The target is an actinomycete protein of the polyketide cyclase/dehydrase and lipid transport family. Its sequence, possibly a single domain, is: MAKSYASAVVAATAERVWQVVRDFNGLPGWHPAIASSVIEDNRPSAEVGCVRYLTMRDGGSVRERLTVLDDLDKSYTYEMLEGPFPVRGYLATVRVFAITETDQAFVEWYAHYDAEGADEPDLDKTFSAGVFATGLTGLSRSMNG

The site comprises a strand-and-loop segment from Met56 to Val62, loops around Ala33 and Phe85, and a helical stretch from Asp119 to Thr137. It combines exposed hydrophobic side chains with charged ones.

The starting design is a helical minibinder of 63 residues: EELEKMTREELEELFIEALKEKREKYPKDKKAQFKLFIAYFEFFEADNNKEEQIETLEKLLKQ

In silico complex, binder last:
């Protein structure tokens, strides 16, 4: 069992940030590694159980199912059904917290997964830095650009 | 040699096209697909080091 994690402060209110990230189909609008997203079977993008089909800039594809959407806690959780990563049981969460002192947002992105021990260092660097931190930087730029 | 004369944008386009070509070769081999994503990350992580980006591209083309 492995875990990957990144977090960032975003200079926008938690409410504004949550409205952007809660759009499960909106990832290409802020994540620089994602070229396109489509919700399979024309399902609503906020419907728990829907699957996003992502195409990455490098031509790879990922299929992910939304398993939890919690507007009160400003969090969503999804599982990876298919992708170019040697993982099993991949479950990831995006959470948005209000920083009451500054009225800014604190955003966490993390995942738990099983993998071969030899793959874990590369997977951790890939998810934590390549996917999560890169995405949070893109989110911050999209909110303030 | 010719790579050194390319703009950063031209290098990126060439790298992306090479990655896409390699992905089609063994589409079901998850470890091979993962190695291609690692190469993608290394290339764009070296954004301000053209020589390192060229090195990553040359390594990819050898595969």
């Amino acid at each position: 069992m492995a875990k990957s994690y990144a977090s960032a402060v975003v200079a926008a209110t938690a409410e504004r940030v949550w409205q952007v990230v809660r759009d499960f189909n909106g990832l290409p609008g802020w994540h620089p590694a994602i070229a396109s997203s489509v919700i399979e079977d024309n399902r609503p993008s906020a419907e728990v159980g829907c699957v996003r089909y992502l195409t990455m800039r490098d031509g790879g594809s990922v299929r992910e199912r939304l398993t939890v959407l919690d507007d009160l806690d400003k969090s969503y959780t999804y599982e990876m059904l298919e992708g170019p990563f040697p993982v099993r049981g991949y479950l990831a969460t995006v959470r948005v917290f209000a920083i009451t002192e500054t009225d800014q947002a604190f955003v966490e992105w993390y995942a738990h997964y099983d993998a071969e021990g030899a793959d874990e260092p590369d997977l951790d660097k890939t998810f934590s830095a390549g996917v999560f931190a890169t995405g949070l930087t893109g989110l911050s730029r999209s909110m303030n650009g | 040699e010719e790579l050194e004369k390319m703009t950063r944008e031209e290098l990126e386009e060439l790298f992306i096209e090479a990655l896409k070509e390699k992905r089609e070769k063994y589409p079901k081999d998850k470890k091979a697909q993962f190695k291609l994503f690692i190469a993608y990350f290394e290339f764009f992580e070296a954004d301000n080091n053209k020589e390192e980006q060229i090195e990553t591209l040359e390594k990819l083309l050898k595969q």

All structures and effects on binding are a prediction model's presumably reasonable estimates, not measurements. Each variant is made from, and compared with, the best design so far, called the incumbent.

## Variant 1: position 19

Leucine 19 to serine alters a residue in the binder's first helix that rests against target Asp58. The variant is predicted to bind far more tightly and becomes the incumbent. Ser19 hydrogen-bonds to Asp58, and the pose shifts, bringing binder Phe37 against target Gly60 and Val62. A small hydroxyl donor probably suits the carboxylate better than a hydrocarbon does.

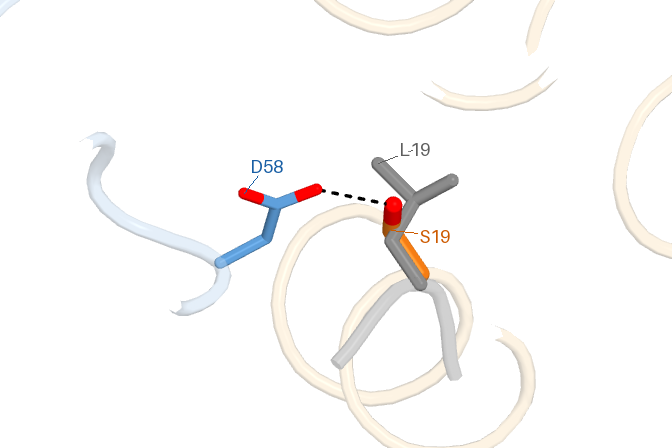
Leucine 19 to serine beside target Asp58, with the old side chain gray, the new one orange and the target blue. Here and below, any dashes link polar atoms that lie close in one sampled model; the description keeps to bonds found in a majority of the models.

## Variant 2: positions 37, 38 and 45

This variant combines phenylalanine 37 to tyrosine, isoleucine 38 to asparagine and glutamate 45 to aspartate. On the target, the phenylalanine covers Met56, Gly60, Val62, Pro84 and Phe85, the isoleucine meets Asp122, and the glutamate contacts Lys125 and Ala129. A large loss of affinity is predicted. Tyr37 and Asn38 hydrogen-bond to the target's Ser61 backbone and Thr126, respectively, while the salt bridge to Lys125 disappears. Burying polar groups may cost more than the new bonds return, although no substitution is isolated.

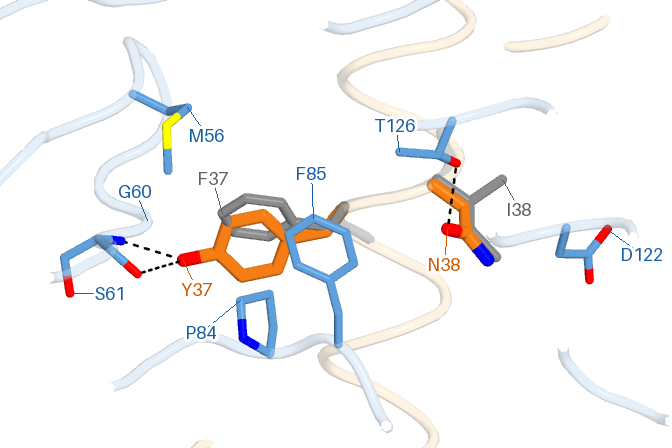
Phenylalanine 37 to tyrosine and isoleucine 38 to asparagine, with target Met56, Ser61, Phe85, Asp122 and Thr126.

## Variant 3: position 59

Lysine 59 to glutamate reverses a charge in the binder's third helix, at a residue with no lasting target contact. It leaves predicted binding about as strong as before, and the incumbent stays. The glutamate also finds no partner, which probably explains the tolerance.

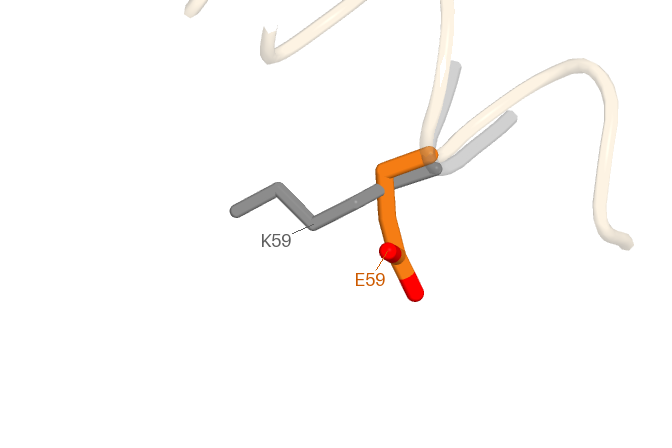
Lysine 59 to glutamate, with no target residue close enough to draw.

## Variant 4: position 23

Arginine 23 to leucine replaces a first-helix residue that forms a salt bridge with target Asp58 and lies against Gly60. The interface is expected to become far weaker. The binder can no longer be placed reliably, suggesting that the charge pair, which leucine cannot form, helps to anchor it.

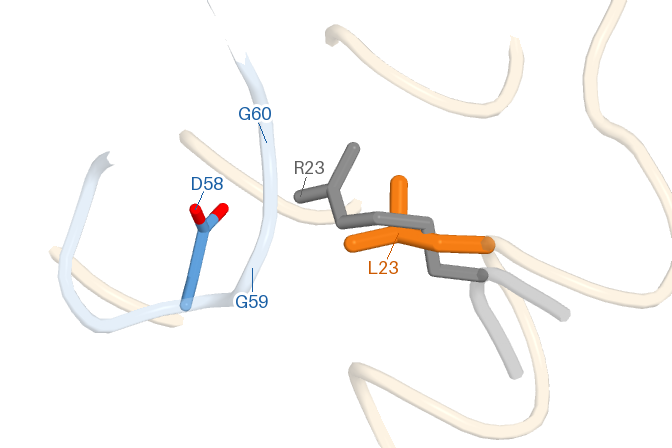
Arginine 23 to leucine, with target Asp58, Gly59 and Gly60.

## Variant 5: position 7

Threonine 7 to asparagine alters a binder loop residue that has no stable contact with the target. Predicted binding is far looser than the incumbent's. Asn7 makes no steady contact either, but binder Glu12 loses its salt bridge to target Arg57, and binder Tyr40 its hydrogen bond to target Ala33. The effect may be indirect; contacts at position 7 do not explain it.

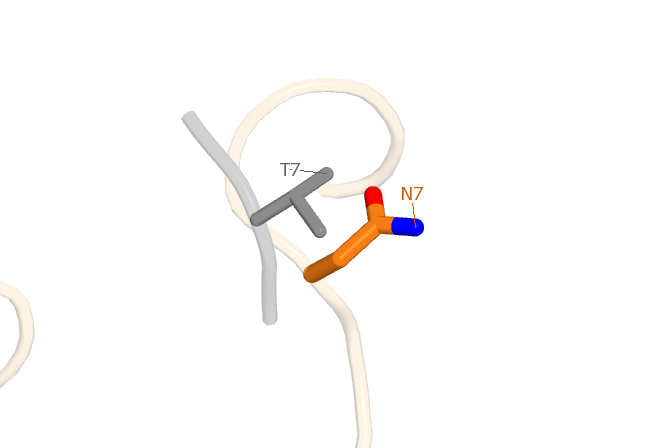
Threonine 7 to asparagine, with no target residue within drawing range.

## Variant 6: position 45

Glutamate 45 to aspartate, now alone, shortens the binder loop residue that pairs with target Lys125 and touches Ala129. Essentially no change in affinity is predicted, and the substitution is not retained. Asp45 only grazes target Ala129, Gly130 and Thr134. The salt bridge thus seems dispensable, which points to position 37, 38 or both as the problem in variant 2.

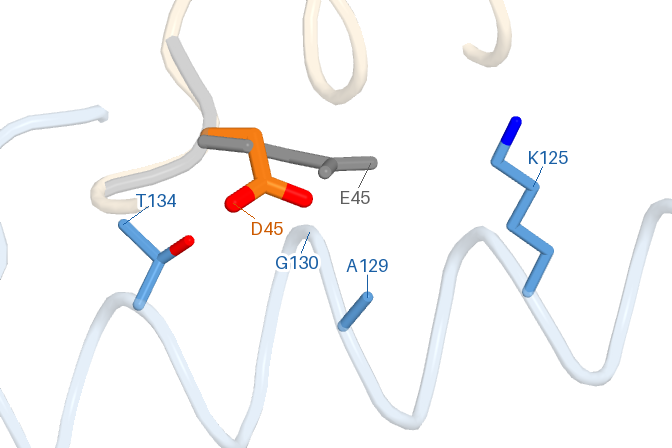
Glutamate 45 to aspartate, with target Lys125, Ala129, Gly130 and Thr134.

## Variant 7: positions 23, 38 and 47

Arginine 23 to leucine is combined with isoleucine 38 to valine and aspartate 47 to glutamate. The arginine engages target Asp58 and Gly60, the isoleucine meets target Asp122, and the aspartate has no regular partner. Together the substitutions render the modelled binder far less effective at binding. No dependable pose emerges, and the missing arginine could by itself account for this.

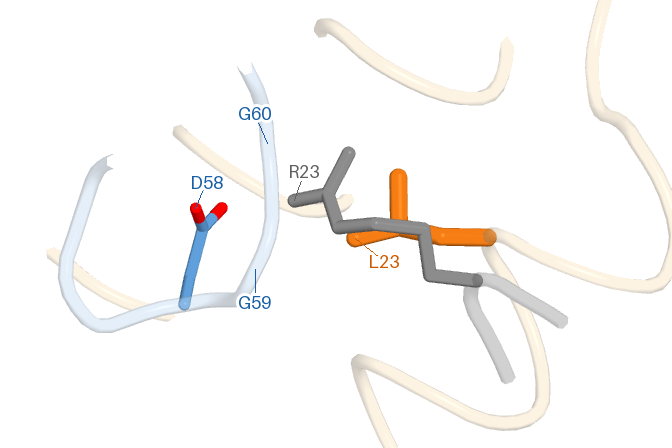
Arginine 23 to leucine, shown near target Asp58, Gly59 and Gly60.

## Variant 8: position 40

Tyrosine 40 to threonine changes a second-helix residue that lies against target Ala33, Met56, Arg57 and Asp58 and hydrogen-bonds to the backbones of Ala33 and Arg57. The computed interface becomes far weaker, and the binder's placement is uncertain. Threonine retains a hydroxyl but is presumably too short to reach these backbone groups or fill the space of the ring.

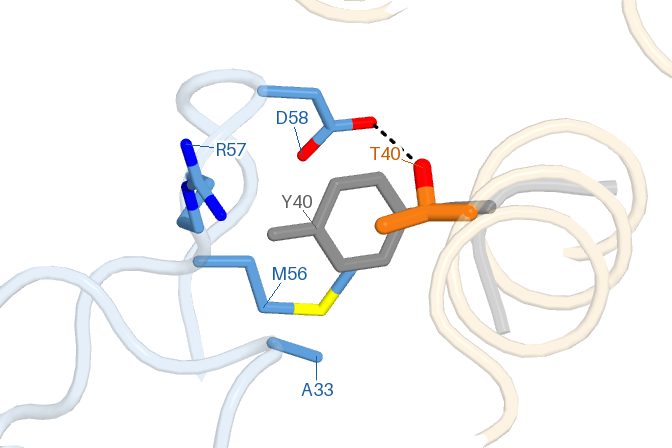
Tyrosine 40 to threonine, with target Ala33, Met56, Arg57 and Asp58.

## Variant 9: positions 1, 31 and 37

Glutamate 1 to methionine and lysine 31 to arginine alter residues without persistent target contacts, while phenylalanine 37 to methionine replaces the ring covering target Met56, Gly60, Val62, Pro84 and Phe85. The variant is predicted to bind more tightly, and all three substitutions pass into the new incumbent.

Met1 remains free, Arg31 forms a salt bridge with target Asp119, and Met37 keeps the ring's partners except Val62. Binder Phe41 also gains contact with target Phe85. The flexible methionine may let its neighbour settle, and the charge pair may help, but this variant cannot separate their contributions.

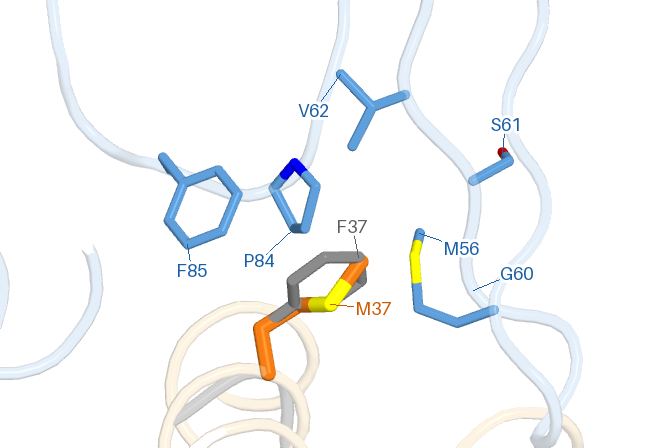
Phenylalanine 37 to methionine, with target Met56, Gly60, Val62, Pro84 and Phe85.

## Variant 10: positions 22, 23 and 47

The substitutions are lysine 22 to leucine, arginine 23 to leucine and aspartate 47 to glutamate. Of the original residues, only the arginine steadily engages the target, at Asp58, Gly59 and Gly60. The prediction is a loss of affinity. Leu23 touches Asp58 without pairing its charge, and binder Ala46 loses its hold on target Thr134. Glu47 gains a salt bridge to target Arg141, apparently too little to compensate.

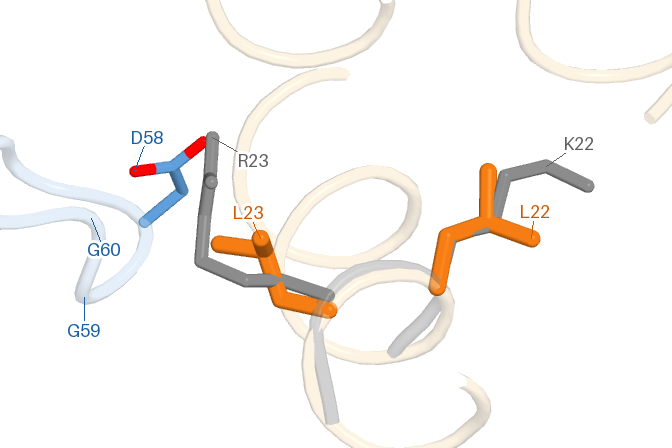
Arginine 23 to leucine and lysine 22 to leucine, with target Asp58, Gly59 and Gly60.

## Variant 11: position 44

Phenylalanine 44 to methionine replaces a ring at the end of the second helix that leans on target Arg57. It makes predicted binding far poorer. Met44 contacts target Pro32 instead, and binder Ser19 loses its hydrogen bond to target Asp58. Aromatic faces interact favourably with arginine, so the ring may help hold the binder in register along this loop.

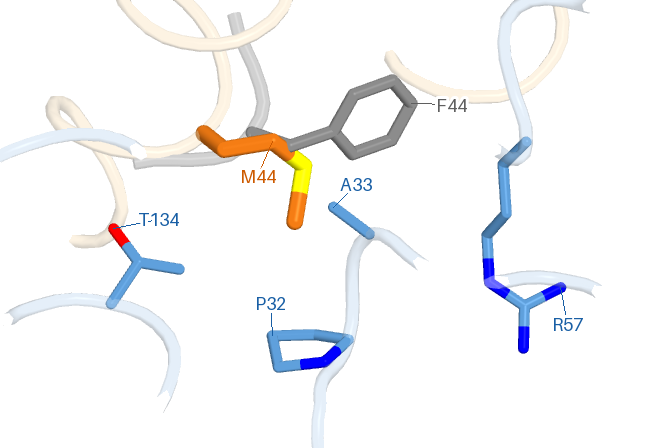
Phenylalanine 44 to methionine, with target Pro32, Ala33, Arg57 and Thr134.

## Variant 12: positions 23, 34 and 40

Arginine 23 to serine accompanies phenylalanine 34 to tryptophan and tyrosine 40 to phenylalanine. On the target, the arginine pairs with Asp58, the phenylalanine meets Phe85, Pro86 and Leu123, and the tyrosine bonds to the Ala33 and Arg57 backbones. A much weaker interface is expected. Trp34 reaches more widely and hydrogen-bonds to target Thr126, but Ser23 touches only target Gly59, and Phe40 lacks the backbone bonds. The lost polar anchors plausibly dominate, leaving the tryptophan's own effect unknown.

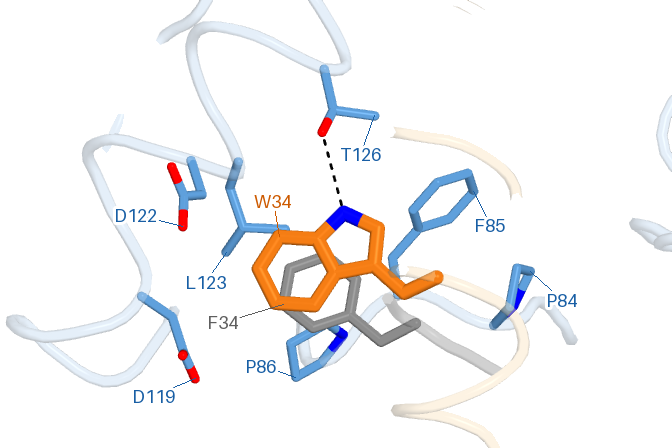
Phenylalanine 34 to tryptophan, with target Pro84, Phe85, Pro86, Leu123 and Thr126.

## Variant 13: positions 26, 42 and 44

Tyrosine 26 to histidine and glutamate 42 to glycine, at positions without stable target contacts, join phenylalanine 44 to methionine, at the ring beside target Arg57. The modelled binder is looser than the incumbent. Met44 lies against target Pro32 and Ala33, and binder Tyr40 loses its packing against Arg57. This again suggests a role for the ring, although glycine may also destabilise the helix.

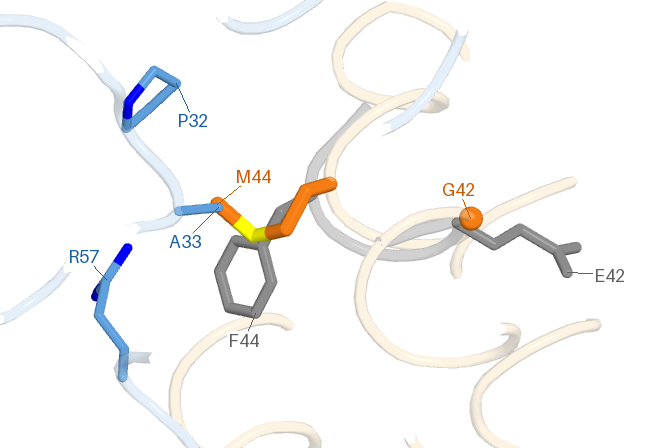
Phenylalanine 44 to methionine and glutamate 42 to glycine, with target Pro32, Ala33 and Arg57.

## Variant 14: position 31

Arginine 31 to histidine changes the second-helix residue paired with target Asp119. Predicted affinity is about the same, and the incumbent keeps its arginine. His31 has no lasting target contact, so the salt bridge probably contributes little and is unlikely to explain the gain in variant 9.

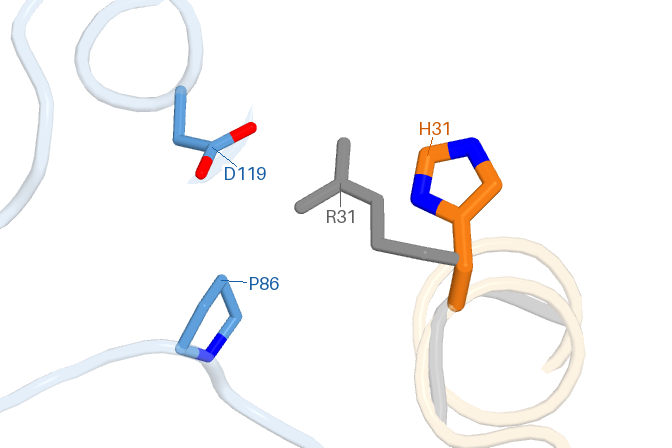
Arginine 31 to histidine, with target Pro86 and Asp119.

## Variant 15: positions 37, 40 and 45

Methionine 37 to isoleucine, tyrosine 40 to arginine and glutamate 45 to glutamine alter, respectively, partners of the target's Met56 and Phe85 patch, its Ala33 and Arg57 backbones, and its Lys125. They render the binder far less able to bind in the prediction. With no reliable pose, the cause is uncertain, but losing the tyrosine is a likely factor, and its replacement may repel target Arg57.

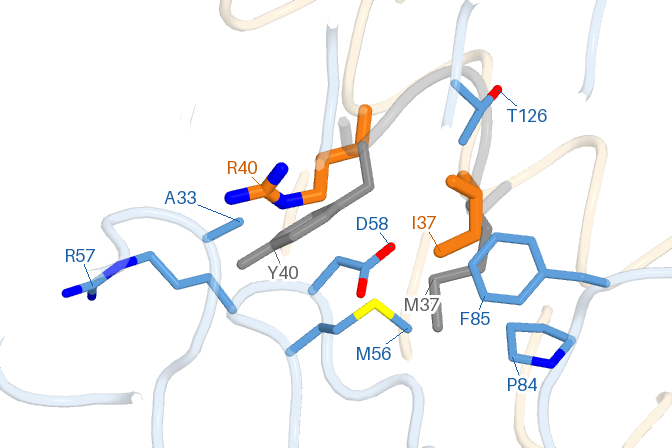
Methionine 37 to isoleucine and tyrosine 40 to arginine, with target Ala33, Met56, Arg57, Asp58 and Phe85.

## Variant 16: positions 19, 37 and 45

Serine 19 to methionine is combined with methionine 37 to phenylalanine and glutamate 45 to alanine. On the target, the serine bonds to Asp58, the methionine covers the patch around Met56 and Phe85, and the glutamate pairs with Lys125. The interface is predicted to weaken. Met19 touches Asp58 without a hydrogen bond, and Ala45 scarcely reaches the target. Phe37 adds target Ser61 and Val62, but binder Phe41 loses target Phe85. Undoing features of both earlier gains probably explains the decline, though their shares are unresolved.

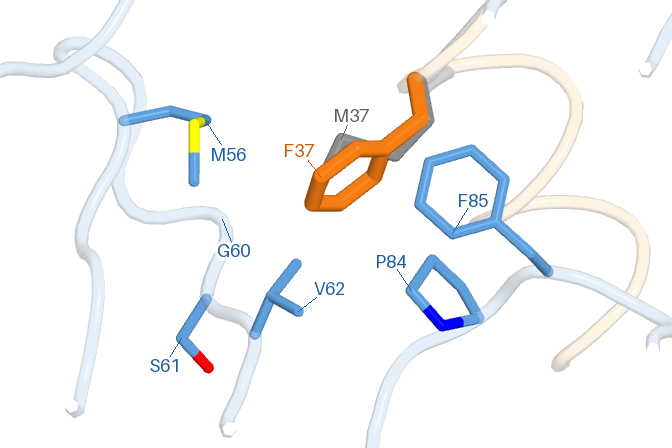
Methionine 37 to phenylalanine, with target Met56, Ser61, Val62, Pro84 and Phe85.

## The resulting design

The best design overall is variant 9, predicted to bind far more tightly than the start. It carries glutamate 1 to methionine, leucine 19 to serine, lysine 31 to arginine and phenylalanine 37 to methionine.

Its sequence is: MELEKMTREELEELFIEASKEKREKYPKDKRAQFKLMIAYFEFFEADNNKEEQIETLEKLLKQ

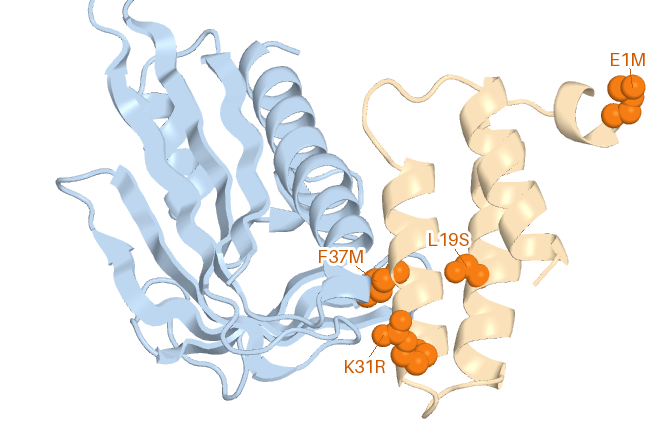
The final complex, with the target pale blue, the binder pale orange and side chains that differ from the start as orange spheres.

The predictions favour a binder that matches the target's Arg57 and Asp58 loop closely. Asp58 is best served by a small hydrogen-bond donor at binder position 19 and arginine at 23. Arg57 is best served by phenylalanine at binder position 44 and tyrosine at 40, whose hydroxyl also reaches the backbone of target Ala33. Over the target's nonpolar surface around Met56 and Phe85, the favoured arrangement is hydrophobic, with binder Phe34 and Phe41 flanking Met37, although none of these is tested alone.

The modelled results argue against hydrophobic residues at binder positions 19 and 23, loss of the rings at 40 and 44, and, less certainly, added polarity at 37 and 38. Binder Thr7 is also worth preserving despite its lack of steady contact. The salt bridges to target Asp119 and Lys125 each appear expendable, and new contacts elsewhere are not predicted to repay losing the anchors at the Arg57 and Asp58 loop.